Biochemist: The target is the tRNA threonylcarbamoyladenosine biosynthesis protein TsaE from Eubacteriales: MIGNNIGRNAKPDDVICLVGDLGVGKTIITKGIAEALRINENITSPTFTIVNEYEGVNLNLYHFDTYRIVDENEMWEIGFEEYLYKKGICVIEWADTIKNLIPKNSIWIYIEKDLSKGEEYRKITIEN

The starting binder is an antibody Fv, numbered sequentially along each chain: VH: QVQLVQSGAEVKKPGASVKVSCKASGYTSDNYLMNWVRQAPGQGLEWMGLIEPASGNTNYAQKLQGRVTMTTDTSTSTAYMELRSLRSDDTAVYYCARLDLDTDDLYWGQGTLVTVSS VL: DIQMTQSPSSLSASVGDRVTITCKASQNIRNDLGWYQQKPGKAPKRLIYSAKYLDSGVPSRFSGSGSGTEFTLTISNLQPEDFATYYCQQADLLQWTFGQGTKLEIK

Predicted starting complex, target first:
């Protein structure tokens, strides 16, 4: 699973941006990352809370869902900048909604369905 | 495969409350939103609100603010919708609808008729 | 709040016909649009999600198109089981809005 490979290679302060429509598997990738970090908690998308914090064995996971963010200043109110430097890994679903706040060296993962190739097919594009 | 089974039909008097249950079977994830939708006789579909079970957060239709409460019991895989201070125009079939956030799969309960009459 | 307006409110058609139902959103909703079929006494059944993707088990004679504010459901080669009421739905994760419905009747 791609998420598990990302989590196994994760370093402190890594930022992983997940972009794709609902149902493409963004949270499933996050679950794979969490598994590699040996996080035992149940991973769900924080659609209302914007961020959930998970304690891993060596690295914490800061899981964001920015779907409802309309104004990037809303991210300041939750202390987003502080998470970027807390020595954990930030995984951000719908990250394109806050693109201006994302560090330049962040990893961007685009997930797309193509139903002409089957319901379970996913095209994954990784940048940086 | 997910199946949603709702509680049975109810007849209530104006001013009473009703609590409709929606029990899920066959699923293993709590990464979903549970929506509630009602339909008065001969009318269209009206969204009532939703709950995110993972957080307990809710968002209710403005028309129903103050009269509706949505809850979940994760130990029984059951969602609940309670509507208080019932009026005759609350007579409707009430549906639960589960949206899986990982797959975009959507499942509907069979509906619960609530009749409010004197 | 977002308003969803369907047209027509009702229409009559024959088996084998091609019919088109239109849905207009009061503001840009990207592709967050669903199409539903409902028969009397039954729960709604989703046909189309994200404006254009067929839900599992939905016949290919159903198709959806559009983005932004204008959306279309097309039923080709109309079958007897297709006579029902159809709803469009703005499917924002935080709230839903349904159109008023379109009743499709046999001519």
């Amino acid at each position: 699973m791609i998420g598990n490979n990302i989590g196994r290679n994760a370093k402190p302060d890594d930022v992983i941006c997940l972009v794709g429509d609902l149902g493409v598997g963004k949270t499933i990738i996050t679950k794979g990352i969490a598994e590699a970090l040996r996080i035992n908690e149940n991973i769900t998308s924080p659609t209302f809370t914007i961020v959930n914090e998970y304690e891993g064995v060596n690295l914490n996971l800061y899981h964001f869902d920015t779907y409802r963010i309309v104004d990037e200043n809303e991210m300041w109110e939750i202390g987003f900048e502080e998470y970027l430097y807390k020595k954990g890994i930030c995984v951000i679903e719908w990250a394109d909604t806050i693109k201006n706040l994302i560090p330049k060296n962040s990893i961007w993962i685009y997930i797309e369905k193509d139903l002409s190739k089957g319901e379970e097919y996913r095209k994954i594009t990784i940048e940086n | 495969q997910v199946q949603l089974v709702q509680s049975g039909a109810e007849v209530k008097k104006p001013g009473a409350s009703v609590k409709v249950s929606c029990k899920a079977s066959g699923y293993t994830s709590d990464n979903y939103l549970m929506n509630w939708v009602r339909q008065a006789p001969g009318q269209g579909l009206e969204w009532m609100g939703l709950i995110e079970p993972a957080s307990g957060n809710t968002n209710y239709a403005q028309k129903l603010q103050g009269r509706v409460t949505m809850t979940t019991d994760t130990s029984t895989s059951t969602a609940y919708m309670e509507l208080r201070s019932l009026r005759s125009d609350d007579t409707a079939v009430y549906y639960c609808a589960r949206l899986d956030l990982d797959t975009d799969d959507l499942y509907w309960g069979q509906g619960t008729l609530v009749t409010v009459s004197s | 709040d977002i308003q969803m307006t369907q047209s027509p409110s009702s229409l009559s058609a024959s088996v084998g016909d091609r019919v088109t139902i239109t849905c207009k959103a009061s503001q840009n909703i990207r592709n967050d649009l669903g199409w539903y079929q409902q028969k009397p006494g039954k729960a709604p059944k989703r046909l189309i999600y994200s404006a254009k993707y067929l839900d599992s088990g939905v016949p290919s004679r159903f198709s959806g198109s559009g983005s932004g504010t204008e959306f279309t459901l097309t039923i080709s080669n109309l079958q007897p089981e297709d006579f029902a009421t159809y709803y469009c739905q703005q499917a924002d994760l935080l709230q839903w809005t349904f159109g008023q419905g379109t009743k499709l009747e046999i001519k």

Where does it sit?

Structural biologist: Mostly on target loops bearing Leu22, Thr44, Phe48 and Tyr67, and on a helix bearing Ile28 and Lys31. Every structure here is predicted, and every binding outcome is computed from those structures rather than measured.

Biochemist: What about lysine in place of heavy-chain Glu52, with arginine in place of heavy-chain Asp105?

Structural biologist: Glu52, in CDR-H2, lies against target Phe48 and hydrogen-bonds to the Thr47 backbone; Asp105, in CDR-H3, has no stable contact. Predicted binding is improved, making this variant the incumbent. Lys52 keeps Phe48 and bonds to the target's Ser45 backbone, while Arg105 grazes target Glu120. Positive charge may suit these surroundings, but neither edit is isolated.

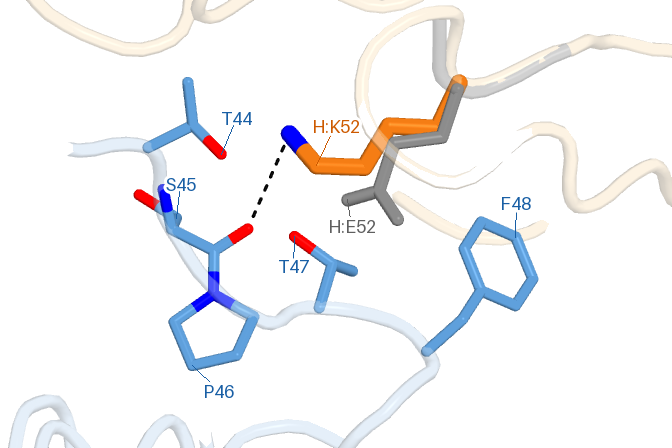
Lysine in place of heavy-chain Glu52 beside target Thr44 to Phe48, with the old side chain gray, the new orange and the target blue. Dashes in these pictures mark polar contacts in a single prediction; the text follows the consensus of the predictions, so the two can differ.

Biochemist: And methionine in place of heavy-chain Leu99, with isoleucine in place of light-chain Asp32?

Structural biologist: Leu99 rests on target Leu22, and Asp32 only brushes target Tyr67. The pair is computed to be strongly unfavorable. No reliable pose emerges, so contacts cannot tell us which edit matters.

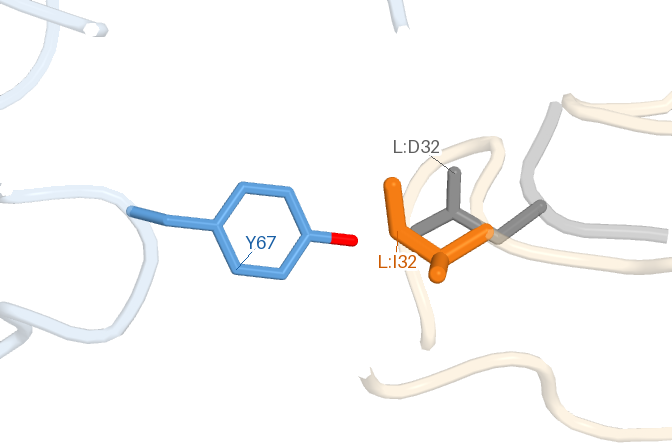
Isoleucine in place of light-chain Asp32, with target Tyr67.

Biochemist: Glutamate in place of heavy-chain Asp102, and alanine in place of light-chain Leu93?

Structural biologist: Asp102 meets target Ile28 and forms a salt bridge with Lys31. Leu93 lies against target Leu22 and Tyr67, its backbone bonding to the latter. Predicted binding is greatly reduced, and the placement becomes uncertain. Glutamate may be too long, or alanine too small to cover that hydrophobic patch.

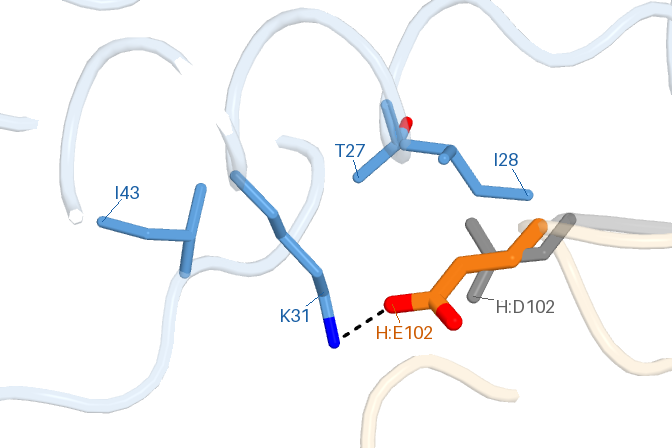
Glutamate in place of heavy-chain Asp102, near target Thr27, Ile28, Lys31 and Ile43.

Biochemist: What of serine in place of heavy-chain Thr58, with isoleucine in place of heavy-chain Asp102?

Structural biologist: Thr58 hardly reaches target Phe48, while Asp102 pairs with target Lys31. The modelled interface deteriorates sharply, leaving no dependable pose. Isoleucine cannot form a salt bridge, which makes it the likelier cause, though unproven.

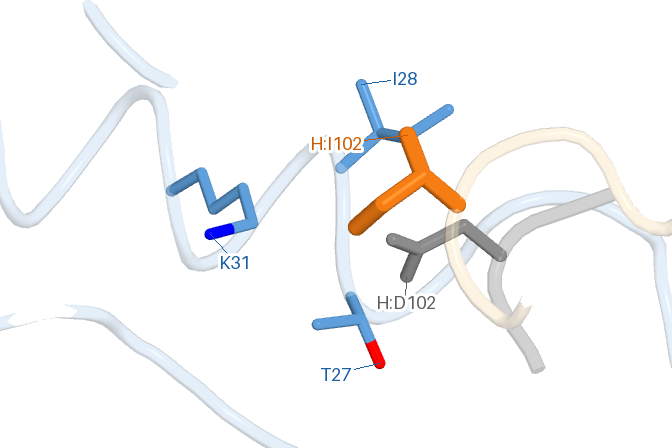
Isoleucine in place of heavy-chain Asp102, near target Thr27, Ile28 and Lys31.

Biochemist: Glutamate in place of heavy-chain Lys52, plus leucine in place of light-chain Asp92?

Structural biologist: Lys52 touches target Ser45 and Phe48; Asp92, in CDR-L3, rests on and hydrogen-bonds to target Tyr67. This is computed to be highly unfavorable, and the complex has no trustworthy arrangement. The starting design docks with Glu52, so losing Asp92's bond may contribute as well.

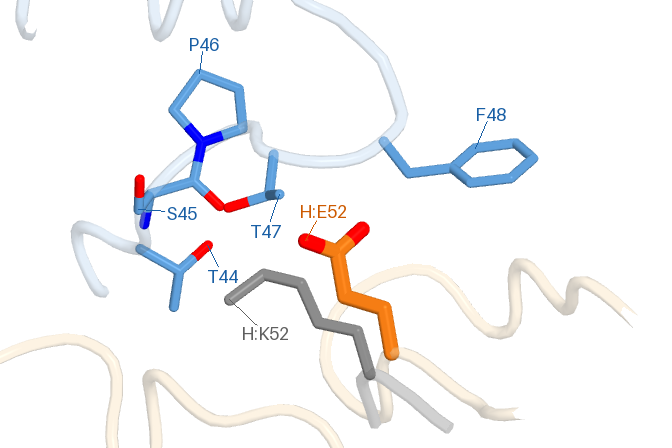
Glutamate in place of heavy-chain Lys52, beside target Thr44 to Phe48.

Biochemist: How about histidine in place of heavy-chain Asp104?

Structural biologist: That CDR-H3 aspartate sits against target Leu22. With histidine, predicted binding is reduced. His104 still touches Leu22, but heavy-chain Leu99 no longer does, suggesting that the ring crowds it out.

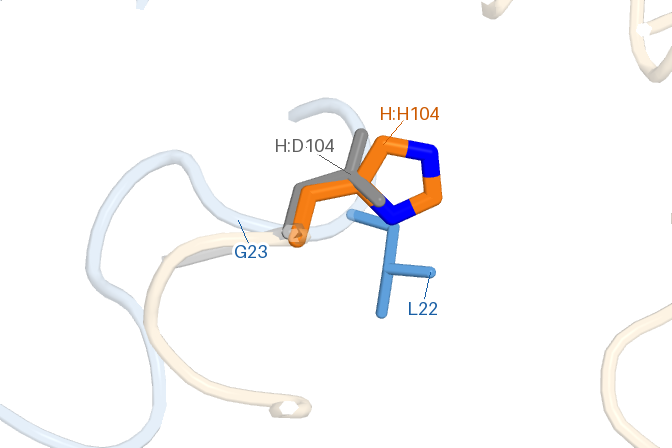
Histidine in place of heavy-chain Asp104, with target Leu22 and Gly23.

Biochemist: And asparagine in place of that same Asp104?

Structural biologist: Starting from the same contact with target Leu22, the modelled interface improves, and this becomes the incumbent. Asn104 keeps the contact. Heavy-chain Asn59 gains one with target Phe48, although light-chain Tyr49 loses its hydrogen bond to target Lys113. Asparagine probably suits a hydrophobic neighbor by shedding aspartate's charge without adding histidine's bulk.

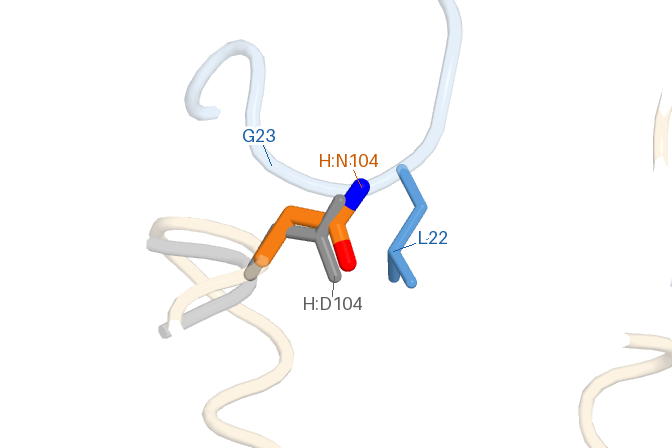
Asparagine in place of heavy-chain Asp104, with target Leu22 and Gly23.

Biochemist: Tyrosine in place of light-chain Leu93?

Structural biologist: Leu93 spans target Leu22 and Tyr67. The edit is computed to be unfavorable. Tyr93 keeps both, reaches target Thr47 and hydrogen-bonds to Asp65, but the backbone bond to Tyr67 goes. Bonds also shift elsewhere, with heavy-chain Asp30 releasing target Asn42 and heavy-chain Asn31 trading target Thr27 for Thr44. The large ring may nudge the whole antibody, offsetting its new contacts.

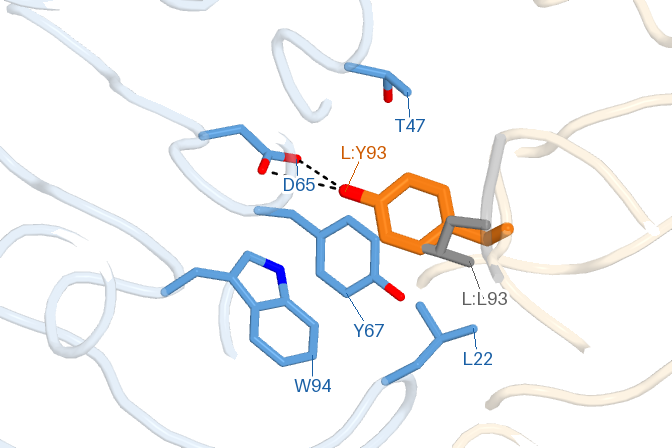
Tyrosine in place of light-chain Leu93, among target Leu22, Thr47, Asp65, Tyr67 and Trp94.

Biochemist: What about aspartate in place of heavy-chain Asn31, with leucine in place of light-chain Asp32?

Structural biologist: Asn31, in CDR-H1, lies on target Thr44 and hydrogen-bonds to Thr27 and Ser45; Asp32 skims target Tyr67. Predicted binding is essentially unchanged, so the incumbent stays. Asp31 retains Thr44 and Ser45 but drops Thr27, and Leu32 remains peripheral. Heavy-chain Lys52 gains a bond to target Thr47 as heavy-chain Asn59 leaves Phe48, so gains and losses may cancel.

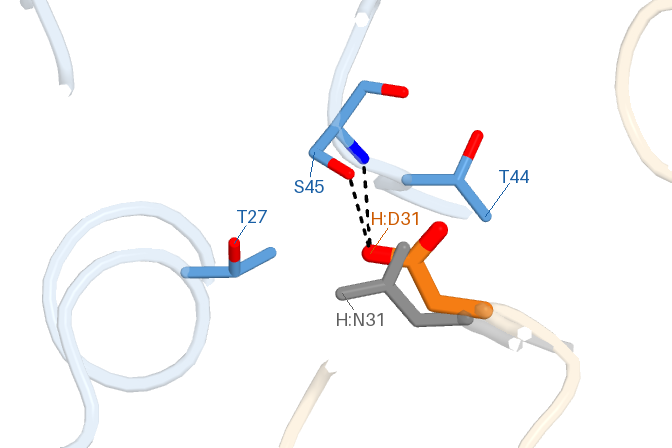
Aspartate in place of heavy-chain Asn31, near target Thr27, Thr44 and Ser45.

Biochemist: Asparagine in place of heavy-chain Ser29, and isoleucine in place of light-chain Leu93?

Structural biologist: Ser29 just grazes target Lys31, and Leu93 covers target Leu22 and Tyr67. The pair is computed to be favorable and gives a new incumbent. Ile93 preserves those contacts, including the backbone bond, and adds target Trp94. Heavy-chain Asn31 and Lys52 both gain hydrogen bonds to target Thr44. Since Asn29 makes no lasting contact, isoleucine's differently branched shape is the more plausible explanation, though it is not isolated.

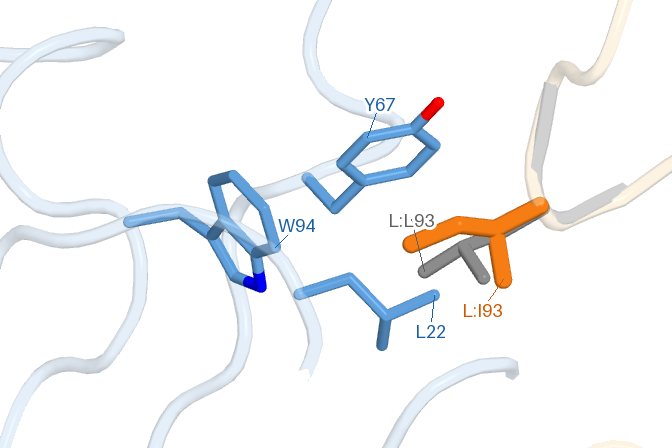
Isoleucine in place of light-chain Leu93, among target Leu22, Tyr67 and Trp94.

Biochemist: Lysine in place of heavy-chain Arg105, with methionine in place of light-chain Asp92?

Structural biologist: In the incumbent, Arg105 forms a salt bridge with target Glu119, and Asp92 bonds to target Tyr67. Here the modelled interface deteriorates. Both new side chains only skim those partners. Light-chain Asp32 picks up a bond to Tyr67, but light-chain Ile93 loses its own, and heavy-chain Leu99 leaves target Leu22. Either weakened polar contact could be responsible.

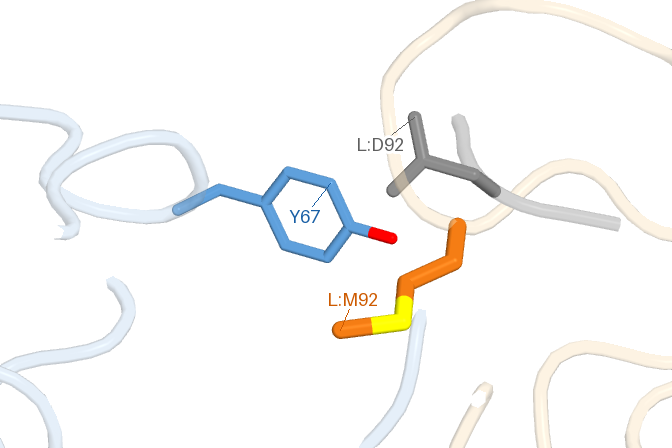
Methionine in place of light-chain Asp92, with target Tyr67.

Biochemist: Aspartate in place of heavy-chain Asn31, now with glutamine in place of heavy-chain Ala54?

Structural biologist: Both old residues rest on target Thr44, and Asn31 bonds to it, to Thr27 and to the Ser45 backbone. Predicted binding is reduced. Both replacements still touch Thr44, but Asp31 bonds only to Ser45, and heavy-chain Lys52 loses Thr44 entirely. Aspartate appears tolerated in the earlier pairing, so glutamine may be crowding Lys52, or Asn31 may matter more in this incumbent.

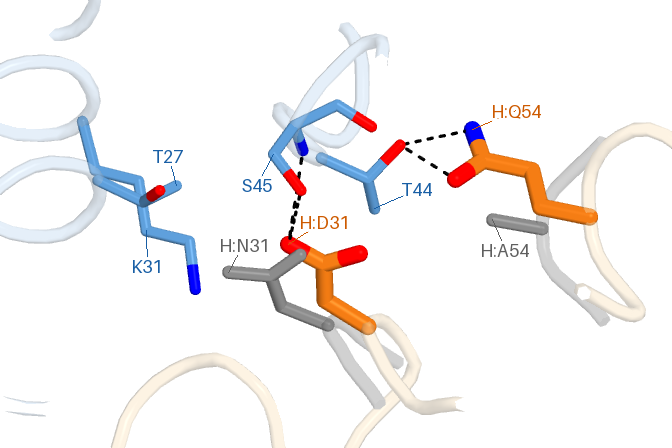
Aspartate and glutamine in place of heavy-chain Asn31 and Ala54, near target Thr27, Lys31, Thr44 and Ser45.

Biochemist: Tryptophan in place of heavy-chain Asn31, and leucine in place of heavy-chain Asp102?

Structural biologist: Asn31 bonds to target Thr27, Thr44 and Ser45, and Asp102 pairs with target Lys31. Predicted binding is severely reduced, with no convincing pose. Tryptophan may not fit that polar niche, and leucine forfeits the salt bridge; their effects cannot be separated.

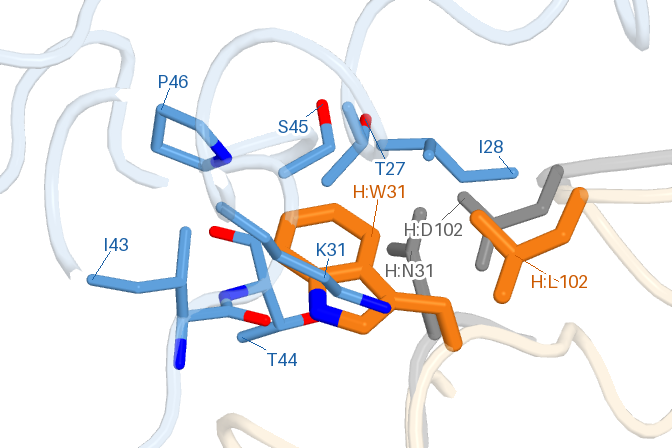
Tryptophan and leucine in place of heavy-chain Asn31 and Asp102, laid onto the incumbent's pose near target Thr27, Ile28, Lys31 and Ile43 to Pro46.

Biochemist: Phenylalanine in place of heavy-chain Asn57, with serine in place of heavy-chain Thr103?

Structural biologist: Asn57 lies against target Phe48, and Thr103's backbone bonds to target Lys113. The modelled interface deteriorates markedly. Phe57 still meets Phe48, but Ser103 only brushes target Gly23 and Lys113, and heavy-chain Lys52 loses its hold on target Thr44 and Thr47. The added ring may disturb CDR-H2, or serine may loosen CDR-H3.

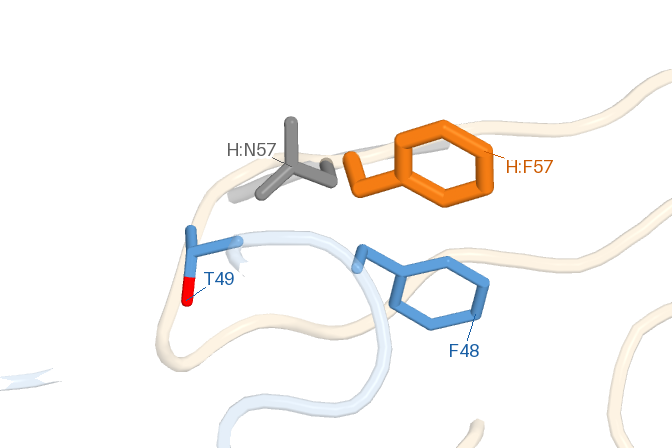
Phenylalanine in place of heavy-chain Asn57, with target Phe48 and Thr49.

Biochemist: Which design comes out best overall?

Structural biologist: The incumbent carrying heavy-chain Asn29, Lys52, Asn104 and Arg105 with light-chain Ile93. Its interface is confidently modelled, and predicted binding is greatly improved over the start.

Its sequence is: VH: QVQLVQSGAEVKKPGASVKVSCKASGYTNDNYLMNWVRQAPGQGLEWMGLIKPASGNTNYAQKLQGRVTMTTDTSTSTAYMELRSLRSDDTAVYYCARLDLDTNRLYWGQGTLVTVSS VL: DIQMTQSPSSLSASVGDRVTITCKASQNIRNDLGWYQQKPGKAPKRLIYSAKYLDSGVPSRFSGSGSGTEFTLTISNLQPEDFATYYCQQADILQWTFGQGTKLEIK

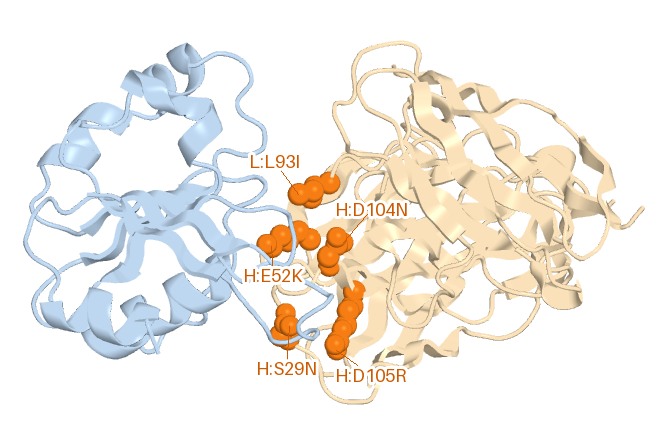
The whole final complex, target pale blue and binder pale orange, with side chains that differ from the start as orange spheres.

Biochemist: So what does this target want?

Structural biologist: The predictions favor moderately sized aliphatic side chains around target Leu22: leucines at heavy-chain 99 and 101, and isoleucine at light-chain 93, which also reaches target Tyr67 and Trp94. Beside Leu22, heavy-chain 104 does best with small, neutral asparagine. Target Phe48 is covered by heavy-chain Leu50, Lys52, Asn57 and Asn59 and light-chain Leu94.

Around these patches, they favor matched polar partners: heavy-chain Asn31 and Lys52 for the target's Thr44 loop, heavy-chain Asp102 for target Lys31, heavy-chain Arg105 for target Glu119, and light-chain Asp92 for target Tyr67.

They disfavor rings at heavy-chain 104 and light-chain 93. With less certainty, because those edits come in pairs, they also argue against extra bulk at heavy-chain 31, 54 and 57, and against replacing heavy-chain Asp102 or light-chain Asp92.